# Designing a nanobody against a small secreted fungal protein

The target is a small secreted protein from Dikarya, possibly just one domain of it, and the binder is a 121-residue nanobody (VHH).

Target sequence: MRFSVTSAIAIIAGLTASGSAFVIDTFSGTNCDVVVQTGVNIWDNTCATWPEGFRSFKITVWGGSHQYAYFFAPDNCGSLPGAIGQGYVDSTTNNFRLGDCYHFNGASANAIASYAG

Starting design: QVQLVESGGRLVQTGGSLRLSCAASGDINDRYVVGWFRQAPGKEREFVAAINLGGGITYYADSVAGRFTISRDNAKNTVALQMNSLKPEDTAIYYCAAWLSDKTPSEVDYWGQGTQVTVSS

Computed backbone of the complex, before any changes:
Amino acid sequence: MRFSVTSAIAIIAGLTASGSAFVIDTFSGTNCDVVVQTGVNIWDNTCATWPEGFRSFKITVWGGSHQYAYFFAPDNCGSLPGAIGQGYVDSTTNNFRLGDCYHFNGASANAIASYAG
Amino acid sequence: QVQLVESGGRLVQTGGSLRLSCAASGDINDRYVVGWFRQAPGKEREFVAAINLGGGITYYADSVAGRFTISRDNAKNTVALQMNSLKPEDTAIYYCAAWLSDKTPSEVDYWGQGTQVTVSS
Repeated sequence: MRFSVTSAIAIIAGLTASGSAFVIDTFSGTNCDVVVQTGVNIWDNTCATWPEGFRSFKITVWGGSHQYAYFFAPDNCGSLPGAIGQGYVDSTTNNFRLGDCYHFNGASANAIASYAG
Repeated sequence: QVQLVESGGRLVQTGGSLRLSCAASGDINDRYVVGWFRQAPGKEREFVAAINLGGGITYYADSVAGRFTISRDNAKNTVALQMNSLKPEDTAIYYCAAWLSDKTPSEVDYWGQGTQVTVSS
């Protein structure tokens, strides 16, 4: 089967962004009950920050093989040992289940760092 | 159609600060991420920082986290990059970029023309 697609010119900046994004929904309550923002892509080798933070989350789309996420209370990703939560966000390790609600025992996260394995 | 125009690139000394601006016009809206890439001589273009126009979530590459701050001014439809503690390795052409928020930085939809930043030792 063959098909044709007309494409626009694109510039690819792929230095360290080869890993896939995982997708997260974030909530201000602890039971995934008040939306902060949904459908957030968390990209490889980045530190993502939230203006007001979140207390619970759901993973809605897996990251790539061995994608690993760190959650931070401050709005920066300064120290990985200082993360308030962490784990693989890929489909093979079962650290998280898609659509399940996770929280930080009452703490608020303001940043996520994500890395391919 | 989205148009992006960068400004503010210049020569600065190591340890100095610089603020870049990106004026966005056209069909830009809250479904977009607007950000910055840079390209040093002999290197591939790399992601620097971005801001989601919908929820204000900001993203930083590890190499600039803690030194650079991205922000937006909705009244002026601009996205700014505040660069502090500049190093010679920050020397590059800095490009403003925009893409839909359900994409990744490898899938940029629109590019600016670039502005040169040079950090002297």

Residues are numbered sequentially along each chain, without an antibody numbering scheme. All structures and effects here are computed predictions, plausible but unverified by measurement.

The starting binder lays CDR2 along a target strand, pairing its Thr58 and Tyr60 backbones with target Thr49 and Cys47. Binder Ile57 rests on target Gln37, Val40 and Trp50. Target Trp43 is surrounded by binder Val33, Phe47, Ala50, Tyr59, Trp99, Thr104 and Pro105, while the CDR3 backbone hydrogen-bonds to target Asn41.

Each step modifies the current lead, the best design so far, and is compared with it.

## 1. Ile57Asn, Thr58Asn and Pro105Phe

Swapping in Ile57Asn, Thr58Asn and Pro105Phe is predicted to leave a much weaker binder. The variant has no reliable placement on the target. Asparagine may be too polar for Ile57's spot against target Val40 and Trp50, and phenylalanine may crowd target Trp43, but the changes cannot be judged separately.

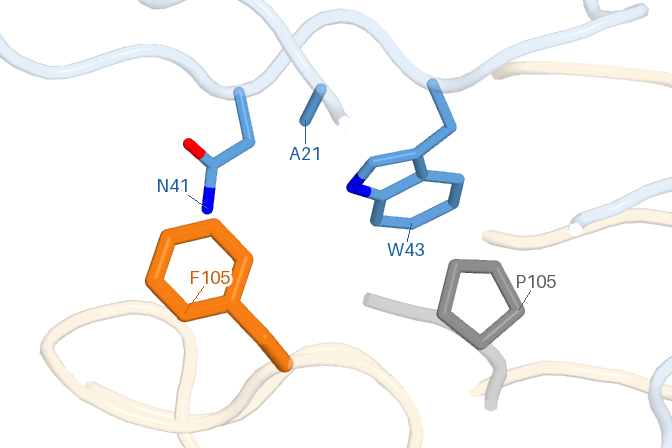
Pro105Phe overlaid on the earlier pose near target Ala21, Asn41 and Trp43, with the old side chain gray, the new one orange and target residues blue. In every panel, a dashed line is a polar contact in that particular model; the discussion ignores those that don't recur across predictions.

## 2. Tyr59Leu

Given Tyr59Leu, the binder will likely bind far worse. In CDR2, Tyr59 lies against target Trp43 and Ala48 and hydrogen-bonds to the backbone of target Asn41. Leucine has neither a flat ring nor a polar tip, which may be why no convincing complex emerges.

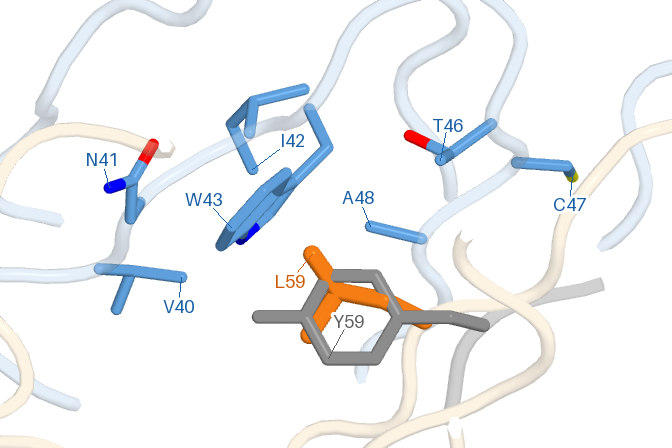
Tyr59Leu beside target Asn41, Trp43 and Ala48.

## 3. Ile57Ser, Tyr59Val and Asp102Arg

Relative to the current lead, Ile57Ser, Tyr59Val and Asp102Arg greatly weaken the predicted association. The binding mode becomes uncertain. Both CDR2 side chains shrink, probably giving up packing on target Trp50 and Trp43, while the charge reverses at a CDR3 residue whose backbone bonds to target Asn41.

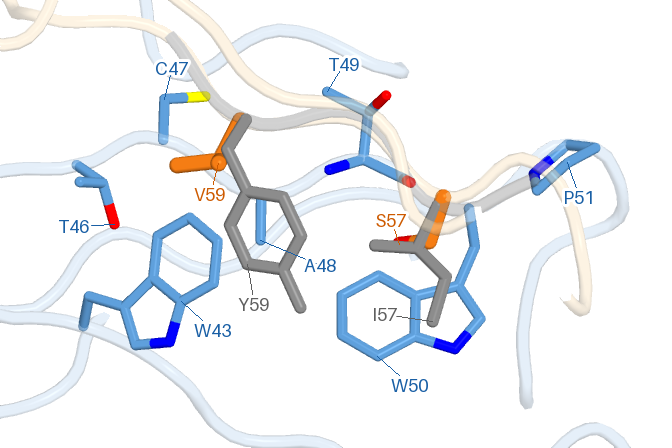
Tyr59Val and Ile57Ser overlaid on the earlier pose near target Trp43, Ala48 and Trp50.

## 4. Gly56Ser and Ser106Tyr

With Gly56Ser and Ser106Tyr, predicted affinity worsens. Binder Gly56 only grazes target Pro51, and serine adds faint contact with target Gln37 and Thr49. In CDR3, Tyr106 reaches target Ser18, where serine had no stable partner. These added contacts do not explain the decline.

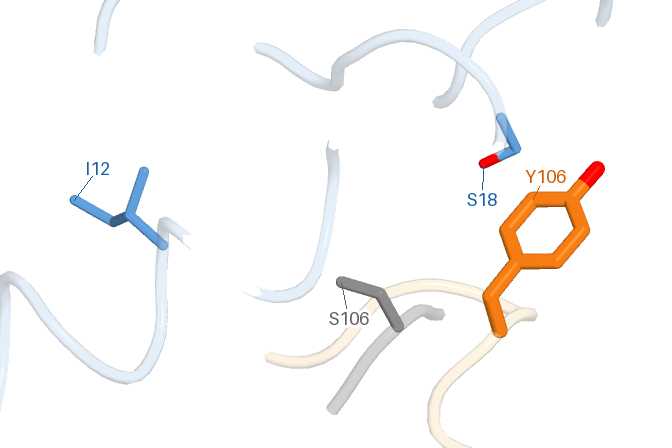
Ser106Tyr beside target Ile12 and Ser18.

## 5. Thr58Ala

Swapping in Thr58Ala yields a binder predicted to be stronger. The backbone pairing with target Thr49 survives, and the threonine side chain's hydrogen bond to that residue gives way to one from the binder's backbone. The smaller side chain may let the strands settle together more easily. This variant becomes the current lead.

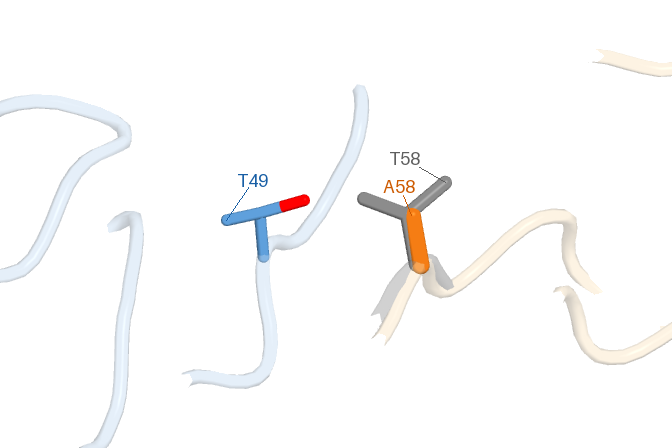
Thr58Ala beside target Thr49.

## 6. Tyr59His

If the binder is given Tyr59His, it will likely bind much worse. Histidine still lies against target Trp43 and Ala48, but the shorter side chain loses the bond to the target's Asn41 backbone. Framework Asp62 gains packing and a backbone bond with target Asn45, apparently too little to compensate in this design.

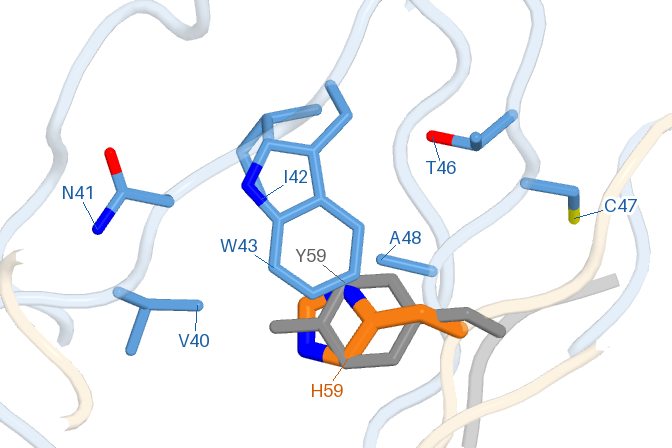
Tyr59His beside target Asn41, Trp43 and Ala48.

## 7. Val33Gly, Gly54Ser and Lys103Tyr

Against the current lead, Val33Gly, Gly54Ser and Lys103Tyr sharply weaken the modelled association. No dependable pose is found. In the lead, binder Val33 and Gly54 only brush target Trp43 and Gln37, respectively, and Lys103 bonds through its backbone to target Asn41 and Trp43. A gap at 33 or a bulky ring at 103 could disturb the fit around that tryptophan.

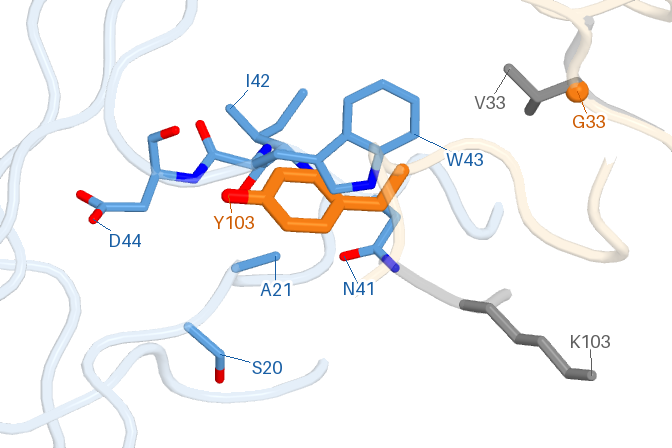
Lys103Tyr and Val33Gly overlaid on the earlier pose near target Asn41, Trp43 and Asp44.

## 8. Ala58Ser, Tyr59Glu and Thr104Asp

With Ala58Ser, Tyr59Glu and Thr104Asp, expected affinity falls steeply. The binder cannot be placed with confidence. Serine is a modest change opposite target Thr49, but the other two put negative charges where the binder had packed on target Trp43, probably a poor match for its largely nonpolar ring.

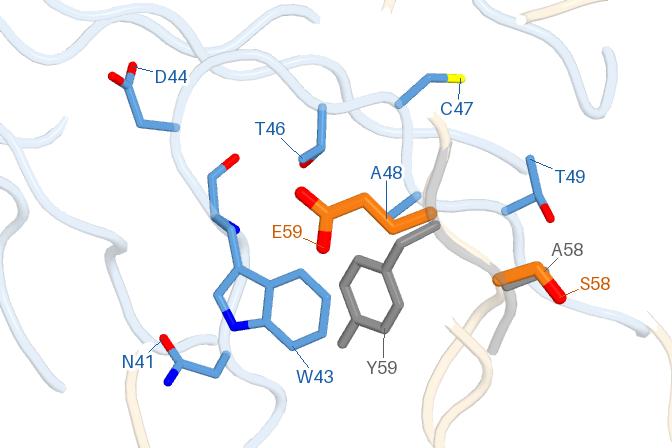
Tyr59Glu and Ala58Ser overlaid on the earlier pose near target Trp43, Asp44 and Thr49.

## 9. Gly56Leu and Tyr59Met

Swapping in Gly56Leu and Tyr59Met should leave a far weaker binder, according to the prediction. The complex is again unresolved. Leucine adds bulk where glycine skims target Thr49 and Pro51, while flexible methionine lacks the ring that tyrosine sets against target Trp43. Either could be responsible.

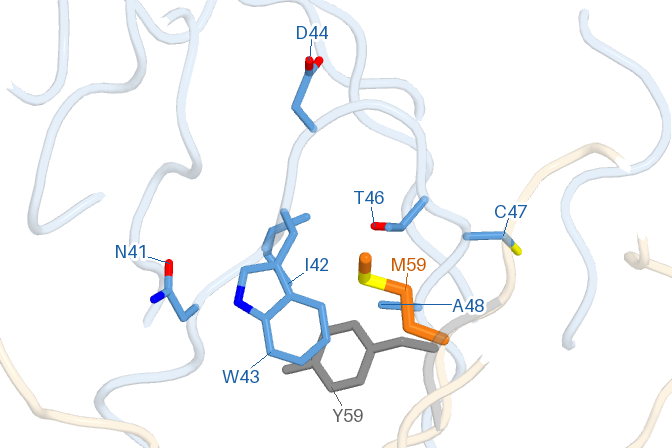
Tyr59Met overlaid on the earlier pose near target Asn41, Trp43 and Ala48.

## 10. Pro105Tyr

Given Pro105Tyr, the binder is predicted to bind far worse. Tyrosine keeps the contact with target Trp43 and also reaches target Gly19, but neighbouring binder Thr104 loses its packing on the tryptophan. Proline's compact, rigid ring may hold this part of CDR3 in a shape that fits.

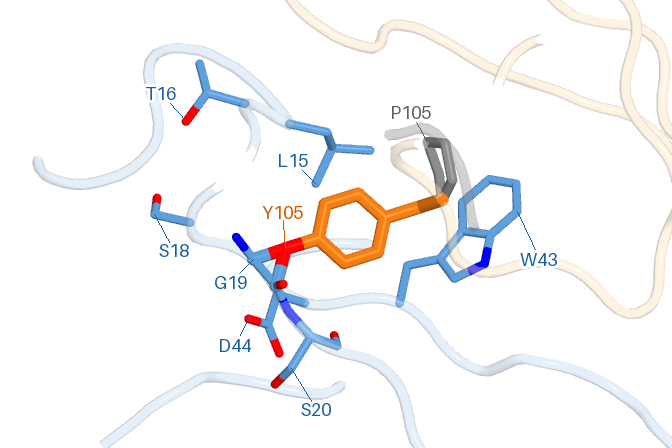
Pro105Tyr near target Gly19 and Trp43, with the old binder overlaid on the new pose.

## 11. Tyr59Val and Pro105Ala

Relative to the current lead, Tyr59Val and Pro105Ala greatly weaken the computed association. No trustworthy arrangement remains. Both original side chains rest on target Trp43, so shrinking them probably strips away its cover from the CDR2 and CDR3 sides at once.

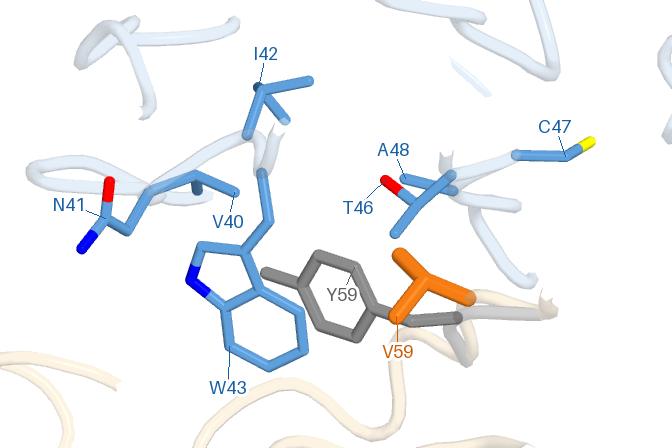
Tyr59Val overlaid on the earlier pose near target Asn41, Trp43 and Ala48.

## 12. Ala58Pro

With Ala58Pro, predicted affinity drops heavily. The binder has no well-defined position on the target. Ala58 bonds to target Thr49 through its backbone, and proline, which lacks an amide hydrogen and fits strands poorly, probably breaks that pairing.

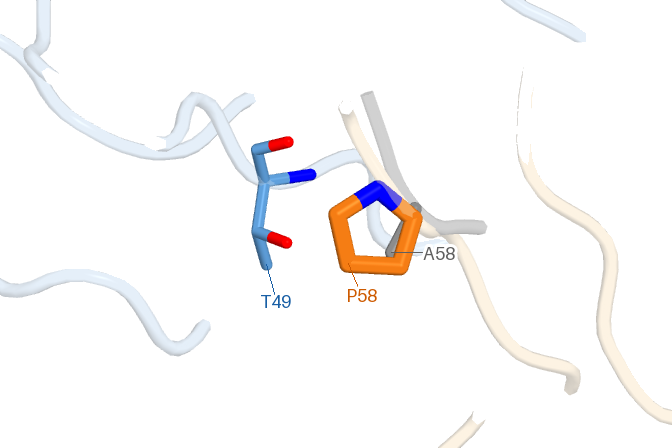
Ala58Pro overlaid on the earlier pose beside target Thr49.

## 13. Asn52Leu, Ile57Val and Tyr59Met

Swapping in Asn52Leu, Ile57Val and Tyr59Met gives a binder predicted to be much weaker. Its docking is unreliable. Leucine removes a polar group near target Gln37, valine offers less surface to target Val40 and Trp50, and methionine again removes the ring beside target Trp43. Their separate effects are unknown.

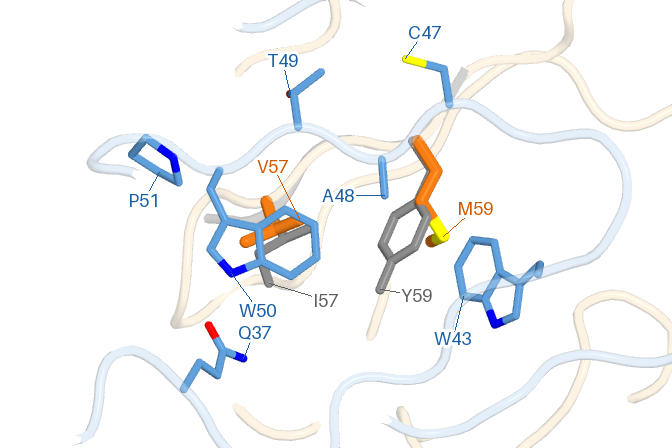
Ile57Val and Tyr59Met overlaid on the earlier pose near target Gln37, Trp43 and Trp50.

## 14. Asn52Arg, Gly55Ser and Tyr59Arg

If the binder receives Asn52Arg, Gly55Ser and Tyr59Arg, it will likely bind far worse. No credible pose results. Binder Asn52 and Gly55 make only glancing contact with target Gln37, and Gly55 also with target Pro51. Two long, charged side chains may be hard to accommodate, particularly in the tyrosine's place against target Trp43 and Ala48.

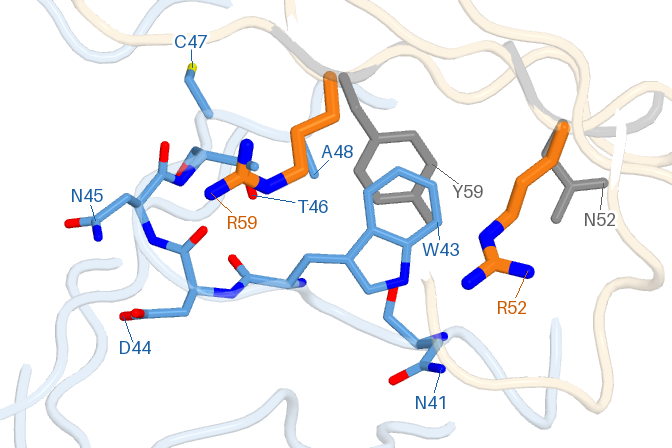
Tyr59Arg and Asn52Arg overlaid on the earlier pose near target Asn41, Trp43 and Ala48.

## 15. Asn52Asp, Gly54Tyr and Ala58Arg

Compared with the current lead, Asn52Asp, Gly54Tyr and Ala58Arg strengthen the predicted association. Faint contacts with target Gln37 become a hydrogen bond from Asp52 and packing from Tyr54. Binder Arg58 keeps the backbone pairing with target Thr49, bonds to it through its side chain and forms a salt bridge with target Asp75. Any of these could contribute, and all three changes pass into the new lead.

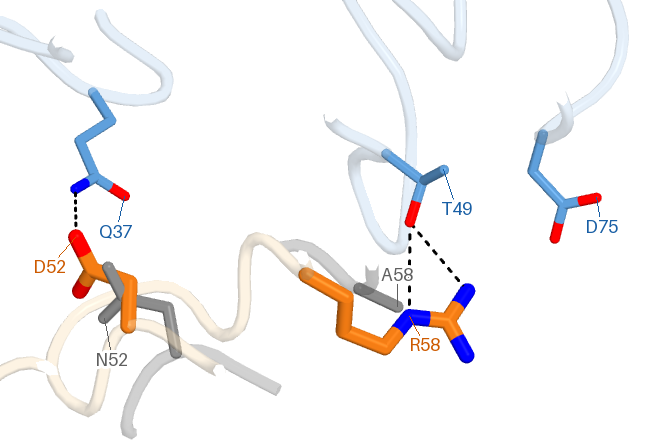
Ala58Arg and Asn52Asp with target Gln37, Thr49 and Asp75.

## 16. Val33Met and Tyr59His

With Val33Met and Tyr59His, predicted affinity improves. In CDR1, methionine packs on target Trp43, which valine only brushed. His59 stays against target Trp43 and Ala48 without the bond to target Asn41. The pose shifts: binder Ala50 leaves the tryptophan, and binder Asp62 gains packing and a backbone bond with target Asn45.

Tyr59His alone was strongly unfavorable in step 6, so its effect appears to depend on context. Met33, the changes from step 15, or both may make the difference. The pair is carried forward.

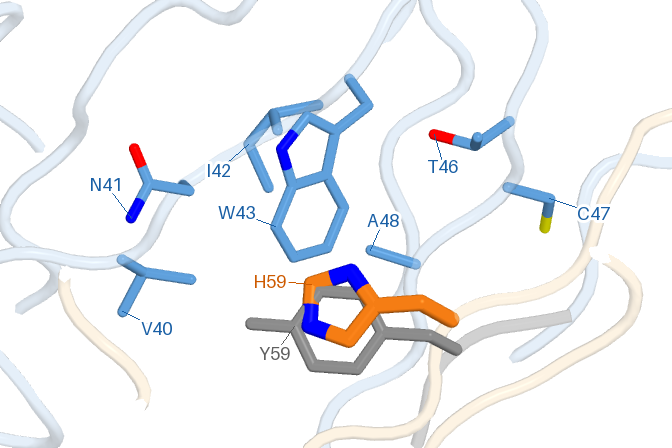
Tyr59His beside target Asn41, Trp43 and Ala48.

## 17. Trp99Tyr, Asp102Asn and Pro105Arg

Swapping in Trp99Tyr, Asp102Asn and Pro105Arg is predicted to leave a far weaker binder. The pose is different, and none of these CDR3 positions keeps a stable contact. Binder Trp99 and Asp102 had only grazed target Trp43 and Asn41, so losing Pro105's packing on the tryptophan is a plausible, though unisolated, cause.

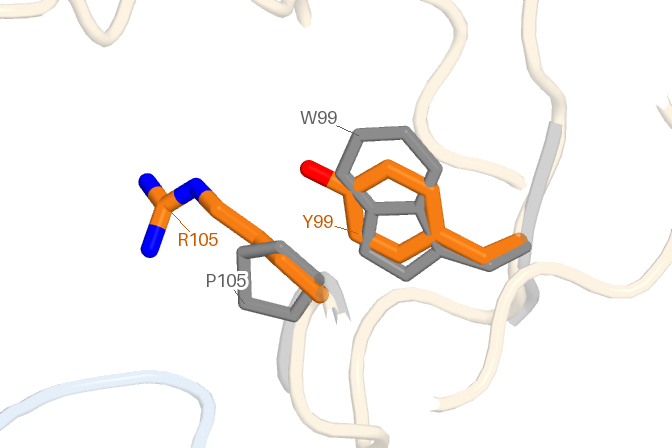
Pro105Arg and Trp99Tyr, with the old binder overlaid on the new pose and no target residue close enough to draw.

## The final design

The best design comes from step 16 and differs from the start by Val33Met, Asn52Asp, Gly54Tyr, Thr58Arg and Tyr59His. It is predicted to bind far better than the start, with a confidently modelled interface.

Final sequence: QVQLVESGGRLVQTGGSLRLSCAASGDINDRYMVGWFRQAPGKEREFVAAIDLYGGIRHYADSVAGRFTISRDNAKNTVALQMNSLKPEDTAIYYCAAWLSDKTPSEVDYWGQGTQVTVSS

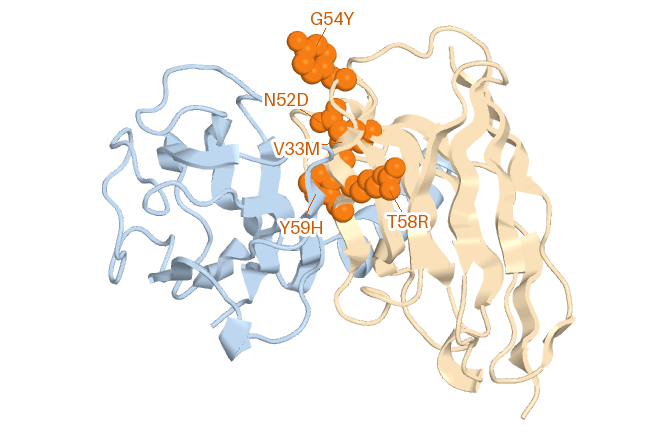
The final complex, with the target pale blue, the binder pale orange and side chains that differ from the start as orange spheres.

## What the target wants from a binder

The predictions favor enclosing target Trp43, here with binder Met33, His59, Thr104 and Pro105. Position 59 appears to need an aromatic ring, either tyrosine or, in a suitable context, histidine. Position 105 does best as proline.

They also favor backbone pairing of binder 58, 60 and 62 with target Thr49, Cys47 and Asn45. Alanine and arginine both serve at 58, and the salt bridge to target Asp75 is not a steady feature of the final model. Nearby, the favored design keeps hydrophobic Ile57 on target Val40 and Trp50, and meets target Gln37 with a hydrogen-bonding side chain at 52 and an aromatic one at 54.

The predictions argue against proline at binder position 58, non-aromatic residues at 59, and bulky replacements or probably new charges in the CDR3 segment covering target Trp43.